# Notes on a three-helix-contact puzzle: a minibinder on peptidoglycan-associated protein

## The starting pose

The target is peptidoglycan-associated protein from Nitrospirota, possibly a single domain of it. Proteins of this family help tether the bacterial outer membrane to the cell wall.

Target sequence: MPSQPPSQPGVPPKSPEGQAPVAPSPQQKPTPRQPQPGIEPLKPEEVPSEKFGGSEGVPAQLQHVFFDFDRYTIRPDAVPVLQANARLLKTVYRDATVLIEGHCDERGTEEYNLVLGERRAQAVRQYLVDLGISPSRIQIVSYGEEKPFCREHGEPCWQQNRRGHFVLQKKM

The binder is a 67-residue minibinder.

Starting binder sequence: MSKVERMRAMIGRRLNLYNVVQLMKRMSPEDLREELRDAEAKLAATENPIQRDYLRVVIRFFRRRLA

Co-folded model of the target and the binder:
Amino acid sequence: MPSQPPSQPGVPPKSPEGQAPVAPSPQQKPTPRQPQPGIEPLKPEEVPSEKFGGSEGVPAQLQHVFFDFDRYTIRPDAVPVLQANARLLKTVYRDATVLIEGHCDERGTEEYNLVLGERRAQAVRQYLVDLGISPSRIQIVSYGEEKPFCREHGEPCWQQNRRGHFVLQKKM
Amino acid sequence: MSKVERMRAMIGRRLNLYNVVQLMKRMSPEDLREELRDAEAKLAATENPIQRDYLRVVIRFFRRRLA
Repeated sequence: MPSQPPSQPGVPPKSPEGQAPVAPSPQQKPTPRQPQPGIEPLKPEEVPSEKFGGSEGVPAQLQHVFFDFDRYTIRPDAVPVLQANARLLKTVYRDATVLIEGHCDERGTEEYNLVLGERRAQAVRQYLVDLGISPSRIQIVSYGEEKPFCREHGEPCWQQNRRGHFVLQKKM
Repeated sequence: MSKVERMRAMIGRRLNLYNVVQLMKRMSPEDLREELRDAEAKLAATENPIQRDYLRVVIRFFRRRLA
């Protein structure tokens, strides 16, 4: 692979779409900007429960999406999740913004996983934009491997950590 | 803009942590200690859970760099 100062970190041979780079891929613009003036996050459980169908008590929540090892491609099983999340953002949460956190499992270097997490969050953001959510309503952050949801070693735990994690924020 | 000013702007906007870490590599230990103290003060002052999570990770990277 020609060395990329590439949209992907490092200089790997190009893997399939969604690949994690061998080294971090600083963009030509290494700093995506995330305007966040005056935004206060909403906790998922703090959103008032507004329901069809009575008192069953489970509030509508944005669901997270998951990735294969070393990939940032939106999986087929994520599509209905993203469609449902977009629907909630257009209706129940029409006055909110969303933070998409990119996360990785522990394998790889800290810097490699910061870039992979960024790619994952970007892919999720772009998908929501394509579903009609205004870009100004979507912020992203990559945590790489720094905020694990599961700390055991092995594929069930690593799968839980490979995610685009949704956090609701208050309207500005 | 100085490196300190750039660091504070990036942290305030919760910009990509990869870029934050790359800037840390180019900062003097004196500047890193100053920015660590500033990040710790911000963590103590903010109630925003999203900003708190970001600051905790930033502080961990500062401490790794200074170790």

Every pose and outcome here comes from a structure prediction model, not from a measurement, and real binding may differ.

Two binder helices do most of the work. Helix 2 lies along a target helix, where binder Leu17 packs on target Leu114 and Tyr143, Tyr18 covers Glu111, Leu114 and Val115, and Lys25 forms a salt bridge with Glu111. Helix 4 reaches across target strands and a loop. Its Ile50 packs on Leu99, Val167 and Gln169, Tyr54 on Val141 and Tyr143, and Phe61 on Glu110, Leu114 and Glu146. Arg60 and Arg64 pair with target glutamates. In the loop before helix 2, Arg14 hydrogen-bonds to Gln139. The site is thus a greasy strip edged with acid.

## The loop before helix 2, and its neighbors

The first mutant carries Leu15Gly. Leu15 sits in the binder loop and has no steady contact with the target. With the swap in place, the binder plausibly binds the target far worse, by prediction, and the parent stays. The model no longer settles on a dependable placement for the binder. Since Leu15 touches nothing steadily, the contacts don't explain the loss.

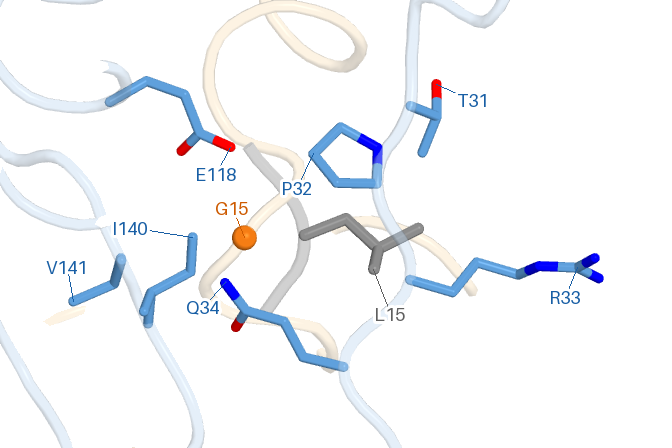
Close-up of Leu15Gly, the variant laid onto the earlier design's pose, with the old side chain gray, the new one orange and target residues including Glu118, Ile140 and Val141 blue. Each close-up shows one of several predicted models, with close polar atoms joined by dashes; only those that persist from model to model count as bonds in the text.

The next mutant pairs Asn16Val with Tyr54Arg. Asn16, in the loop, only grazes target Glu118. Tyr54, on helix 4, packs on Val141 and Tyr143, and its backbone hydrogen-bonds to Tyr143. The pair is worth a look, because it is predicted to impair binding to the target severely; the parent is kept. No trustworthy pose comes back. Putting a charged arginine where an aromatic ring met nonpolar Val141 is a likely contributor, but the two swaps aren't separated.

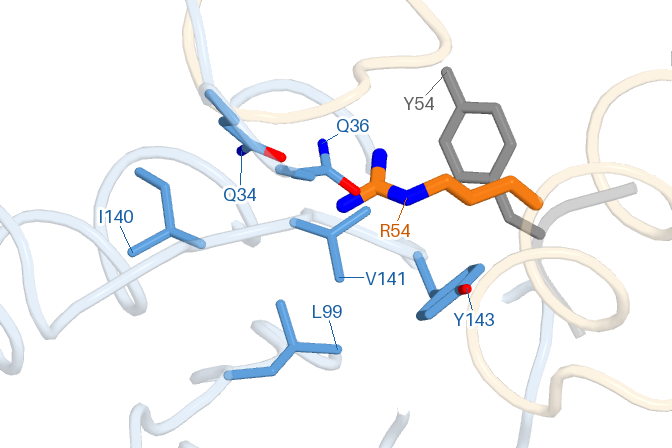
Close-up of Tyr54Arg, the variant laid onto the earlier design's pose, with target residues including Leu99, Val141 and Tyr143.

Now helix 2 takes Tyr18Phe and Val21Lys together. Tyr18 packs on target Glu111, Leu114 and Val115; Val21 packs on Glu111. Set against the parent, this mutant's predicted binding is found to be far inferior, so neither swap is carried forward. The model cannot place the binder with any assurance. Lysine could in principle pair with Glu111, so charge alone offers no ready explanation, and the fault can't be assigned to either swap.

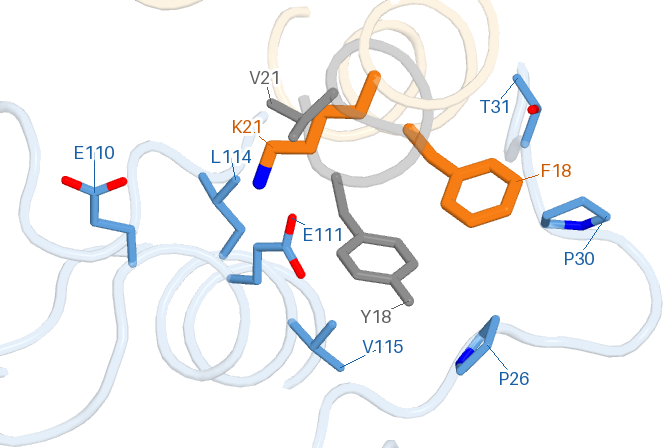
Close-up of Tyr18Phe and Val21Lys, the variant laid onto the earlier design's pose, with target residues including Glu110, Glu111, Leu114 and Val115.

Asn16Phe comes next, alone. Asn16 is the loop residue that grazes target Glu118. With phenylalanine in place, the binder is predicted to underperform the parent by a wide margin, and the parent stands. The pose is again unreliable. A likely reason is that a large nonpolar ring replaces a small polar side chain beside a charged glutamate.

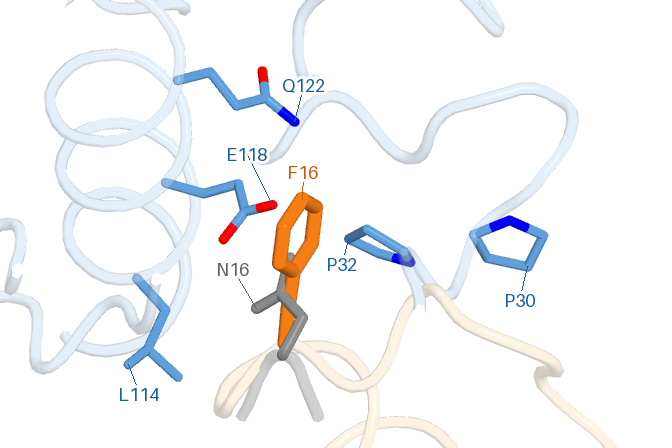
Close-up of Asn16Phe, the variant laid onto the earlier design's pose, with target residues including Leu114, Glu118 and Gln122.

Position 16 changes once more, as Asn16Glu, this time with Arg64Tyr. Asn16 has its slight contact with Glu118, while Arg64 on helix 4 packs on target Glu110 and forms salt bridges with Glu110 and Glu146. With both swaps, the binder plausibly binds the target far worse, in the model's estimate, and the parent is unchanged. No firm pose emerges. Both swaps make the charge match poorer: one adds a negative charge near Glu118, the other removes a positive one near two glutamates. Their shares remain unknown.

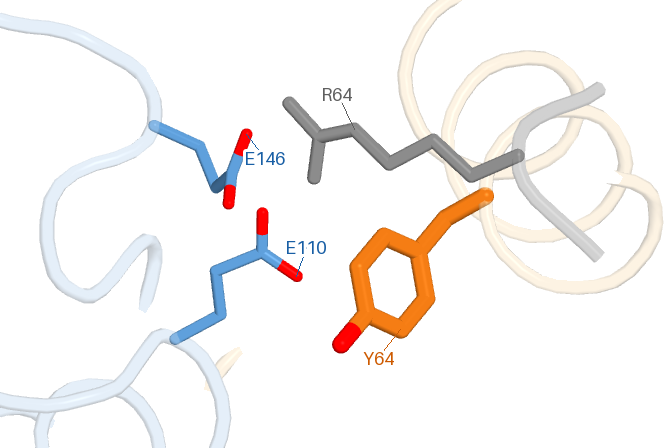
Close-up of Arg64Tyr, the variant laid onto the earlier design's pose, with target residues Glu110 and Glu146.

## The acidic edge

This mutant combines Gln22Arg on helix 2 with Arg60Lys on helix 4. Gln22 hydrogen-bonds to target Glu111. Arg60 forms a salt bridge with Glu146, and its side chain hydrogen-bonds to that residue's backbone. The pair is worth a look, because it is predicted to improve binding to the target, and both swaps enter the new parent. Lys60 keeps both of the contacts Arg60 had, while Arg22 makes only slight contact with Glu111. An added positive charge near an acidic patch may help, but the gain belongs to the pair.

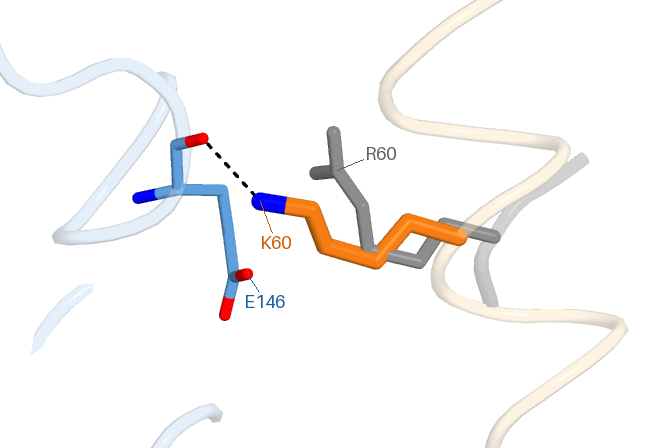
Close-up of Arg60Lys, with target residue Glu146.

## The face of helix 2

Tyr18Val is tried on this new parent. Tyr18 still packs on target Glu111, Leu114 and Val115. Set against the parent, the mutant's predicted binding is indistinguishable, or nearly so, and the swap is not kept. Val18 holds on to Leu114 and Val115 but gives up Glu111. Arg22 now forms a salt bridge with Glu111, and Asn16 packs on Glu118. The smaller side chain probably loses some contact that these neighbors make up.

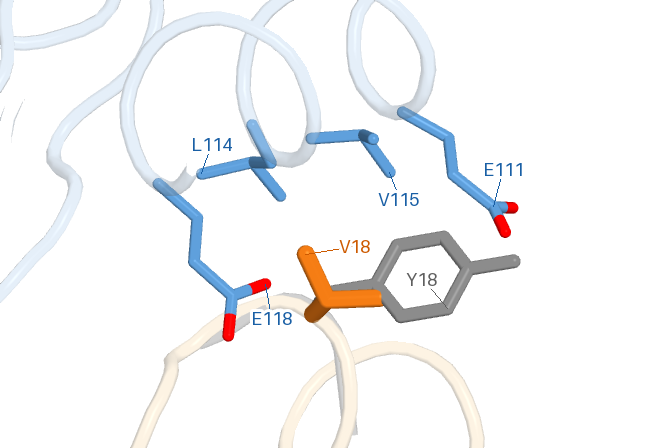
Close-up of Tyr18Val, with target residues Glu111, Leu114, Val115 and Glu118.

One turn along the helix, the swap is Val21Phe. Val21 packs on target Glu111. With phenylalanine there, the binder is predicted to underperform the parent badly, and the parent stays. Phe21 packs on both Glu111 and Leu114, so it touches more of the target than valine did. The contacts therefore don't explain the drop; the ring's extra bulk may cost something they don't show.

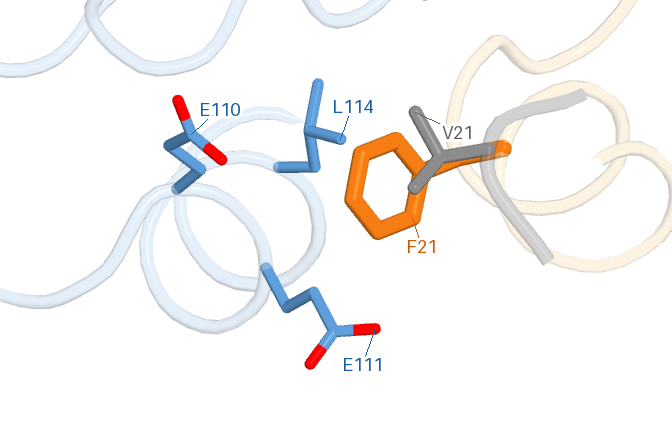
Close-up of Val21Phe, with target residues Glu110, Glu111 and Leu114.

Tyr18Val returns, now joined by Asn16Ser. In the parent, Asn16 hydrogen-bonds to target Glu118, and Tyr18 packs on Glu111, Leu114 and Val115. With both swaps, the binder plausibly binds the target better, by prediction, and both are carried forward. Ser16 keeps the hydrogen bond to Glu118, Val18 packs on Leu114 and Val115, and Arg22 gains a salt bridge with Glu111. Because Tyr18Val alone was about neutral, the serine appears to matter, either by itself or in combination with the valine.

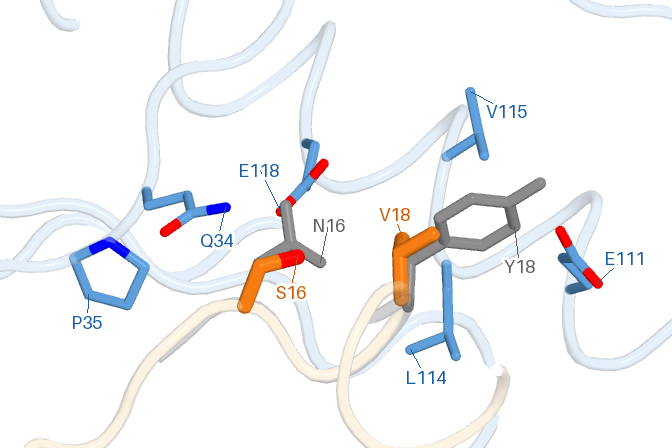
Close-up of Tyr18Val and Asn16Ser, the old binder laid onto the new pose, with target residues including Glu111, Leu114, Val115 and Glu118.

The loop and helix 4 change together in Ser16Glu with Val57Ile. Ser16 hydrogen-bonds to target Glu118; Val57 packs on Tyr143 and Glu146. The pair is worth a look, because it is predicted to impair binding to the target heavily, and the parent remains. Glu16 packs on Glu118 with like charges close together, while Ile57 keeps its contacts and adds Lys147. Val18 also reaches Glu111. Repulsion at position 16 is the likelier problem, though isoleucine isn't cleared by this test.

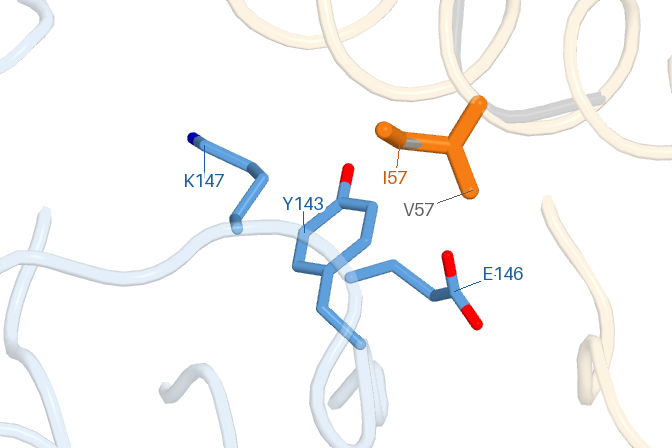
Close-up of Val57Ile, the old binder laid onto the new pose, with target residues Tyr143, Glu146 and Lys147.

Two helix 2 residues change next: Leu17Val and Val21Pro. Leu17 packs on target Leu114 and Tyr143, and Val21 now packs on Leu114. Set against the parent, this mutant's predicted binding is far inferior, and nothing is kept. The binder loses its reliable pose. Proline generally disrupts a helix when placed within it, which makes it a strong suspect, but the shorter valine at 17 was not tested separately.

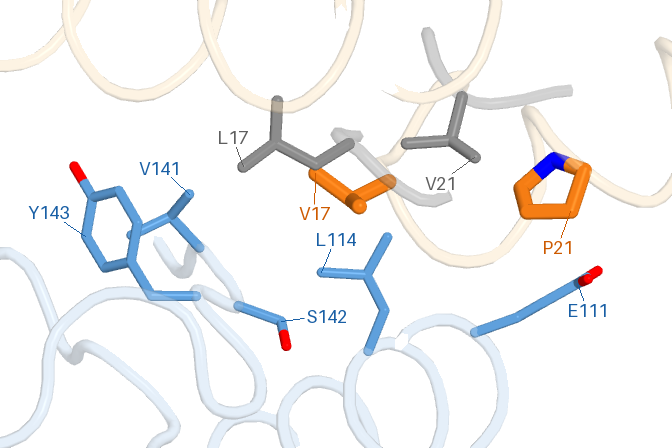
Close-up of Leu17Val and Val21Pro, with target residues including Glu111, Leu114, Val141 and Tyr143.

## The loop again, and the greasy strip

Leu15Gly is now repeated on a parent that carries Ser16, Val18, Arg22 and Lys60. As before, Leu15 makes no steady contact with the target. With glycine in place, the binder is predicted to outbind the parent, and the swap is carried forward. Gly15 itself touches nothing steadily, but nearby Arg14 gains a hydrogen bond to target Gln139. Glycine's flexibility may let the loop sit better here, yet the contacts don't show why the same swap fared so differently on the starting design.

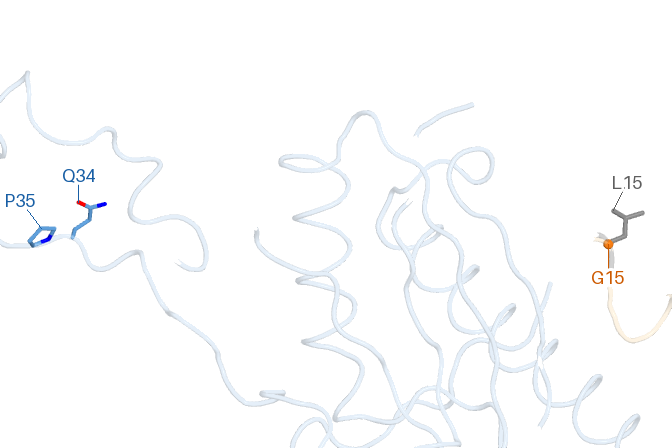
Close-up of Leu15Gly, with target residues Gln34 and Pro35.

On helix 4, the swap is Phe61Arg. Phe61 packs on target Glu110, Leu114 and Glu146. With arginine there, the binder plausibly binds the target far worse, according to the model, and the parent holds. Arg61 forms salt bridges with Glu110 and Glu146 but loses its packing on Leu114. Elsewhere, Arg22 stops packing on Glu111, Lys60 loses its hydrogen bond to the Glu146 backbone, and Arg65 loses its salt bridge with Glu110. The new charge pairs seem not to repay the lost nonpolar contact.

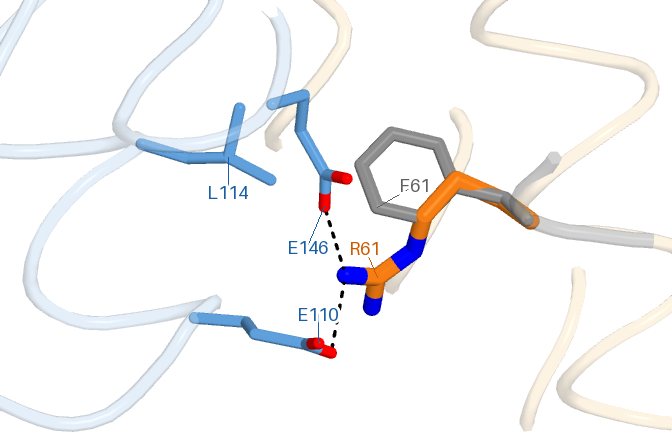
Close-up of Phe61Arg, with target residues Glu110, Leu114 and Glu146.

Arg14Thr and Leu17Phe are made together. Arg14 hydrogen-bonds to target Gln139, and Leu17 packs on Leu114 and Tyr143. The pair is worth a look, because it is predicted to impair binding to the target greatly; the parent is retained. Thr14 packs on Gln139 and Ile140 without the hydrogen bond, while Phe17 adds Val141 to leucine's contacts. Ser16 loses its bond to Glu118, and Tyr54 its backbone bond to Tyr143. The lost polar contacts fit the decline, but the swaps can't be told apart.

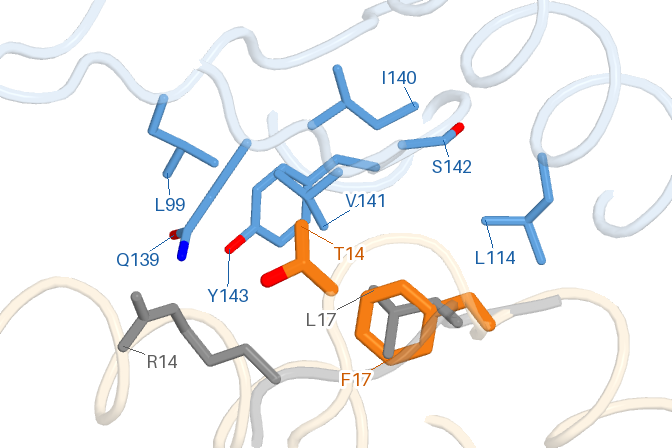
Close-up of Leu17Phe and Arg14Thr, with target residues including Leu114, Gln139, Val141 and Tyr143.

## Helix 2 and the end of helix 4

Val18Arg changes the helix 2 residue that packs on target Leu114 and Val115. Set against the parent, its predicted binding is far inferior, so valine stays. No dependable pose survives. A long, charged side chain is probably a poor replacement for a small nonpolar one against leucine and valine, even with glutamates nearby.

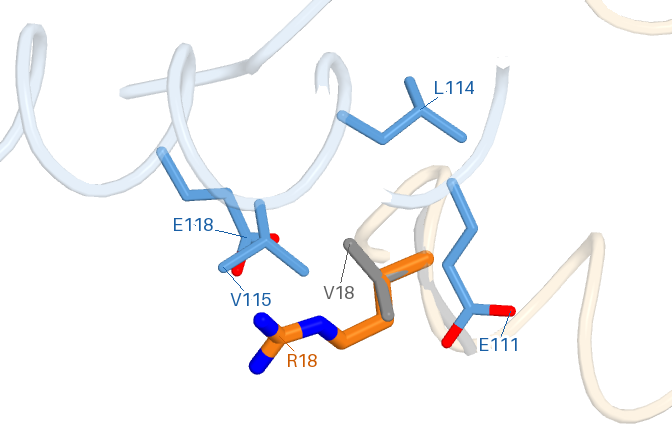
Close-up of Val18Arg, the variant laid onto the earlier design's pose, with target residues Glu111, Leu114, Val115 and Glu118.

Arg64His changes the helix 4 residue that forms salt bridges with target Glu110 and Glu146. With histidine in place, the binder is predicted to underperform the parent by a large margin, and arginine stays. His64 makes no steady contact. Arg22 loses its packing on Glu111, Lys60 its hydrogen bond to the Glu146 backbone, and Arg65 its salt bridge with Glu110. Histidine is shorter and usually carries less positive charge, which likely weakens its hold on the two glutamates.

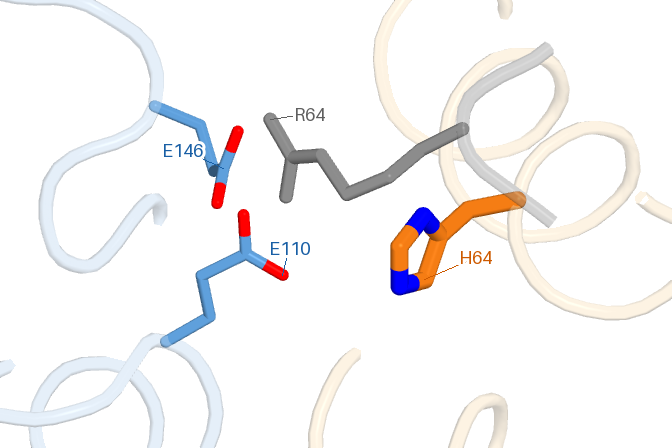
Close-up of Arg64His, with target residues Glu110 and Glu146.

## The best design

The overall best is the parent left standing after Arg64His. It differs from the start by Leu15Gly, Asn16Ser, Tyr18Val, Gln22Arg and Arg60Lys, and is predicted to bind far better than the start, with a confident interface.

Final binder sequence: MSKVERMRAMIGRRGSLVNVVRLMKRMSPEDLREELRDAEAKLAATENPIQRDYLRVVIKFFRRRLA

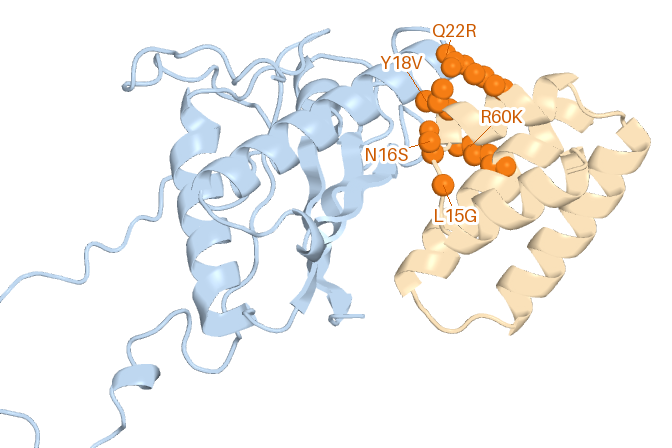
The whole final complex, target pale blue and binder pale orange, with the side chains that differ from the start shown as orange spheres.

## What this target wants from a binder

The predictions favor nonpolar side chains over the middle of the site and positive ones around its acidic edge. On binder helix 4, Phe61 should stay aromatic against target Leu114, since arginine fails there despite new salt bridges. Tyr54 looks valuable beside Val141 and Tyr143, though its only replacement came with a second swap. Ile50 was never varied, but its packing on Leu99, Val167 and Gln169 argues for keeping it nonpolar.

On helix 2, position 18 accepts tyrosine or valine about equally when changed alone, but not arginine. Position 21 favors valine: phenylalanine alone is much worse, and lysine and proline each failed in company. Leu17 is best left alone for now, as both replacements came in losing pairs.

Around target Glu110, Glu111 and Glu146, positive charge is favored. Arg64 has the clearest support, because histidine alone is costly. Lys60 keeps the contacts of arginine, and Arg22 can pair with Glu111, though their benefit was only seen jointly. Lys25 and Arg65 also pair with glutamates but remain untested.

In the loop, position 16 suits a small polar residue facing Glu118. Phenylalanine alone is poor there, and glutamate appears in two losing pairs, consistent with charge repulsion. Arg14 is worth keeping for Gln139, with the doubt that its loss was tested only alongside another swap. Gly15 helps in the improved background but not in the original one, so a swap that fails once may deserve a second trial after its neighbors change.

Above all, the predictions advise against negative charge beside the target's glutamates, against charge in place of nonpolar packing, and against judging a swap by its number of contacts alone.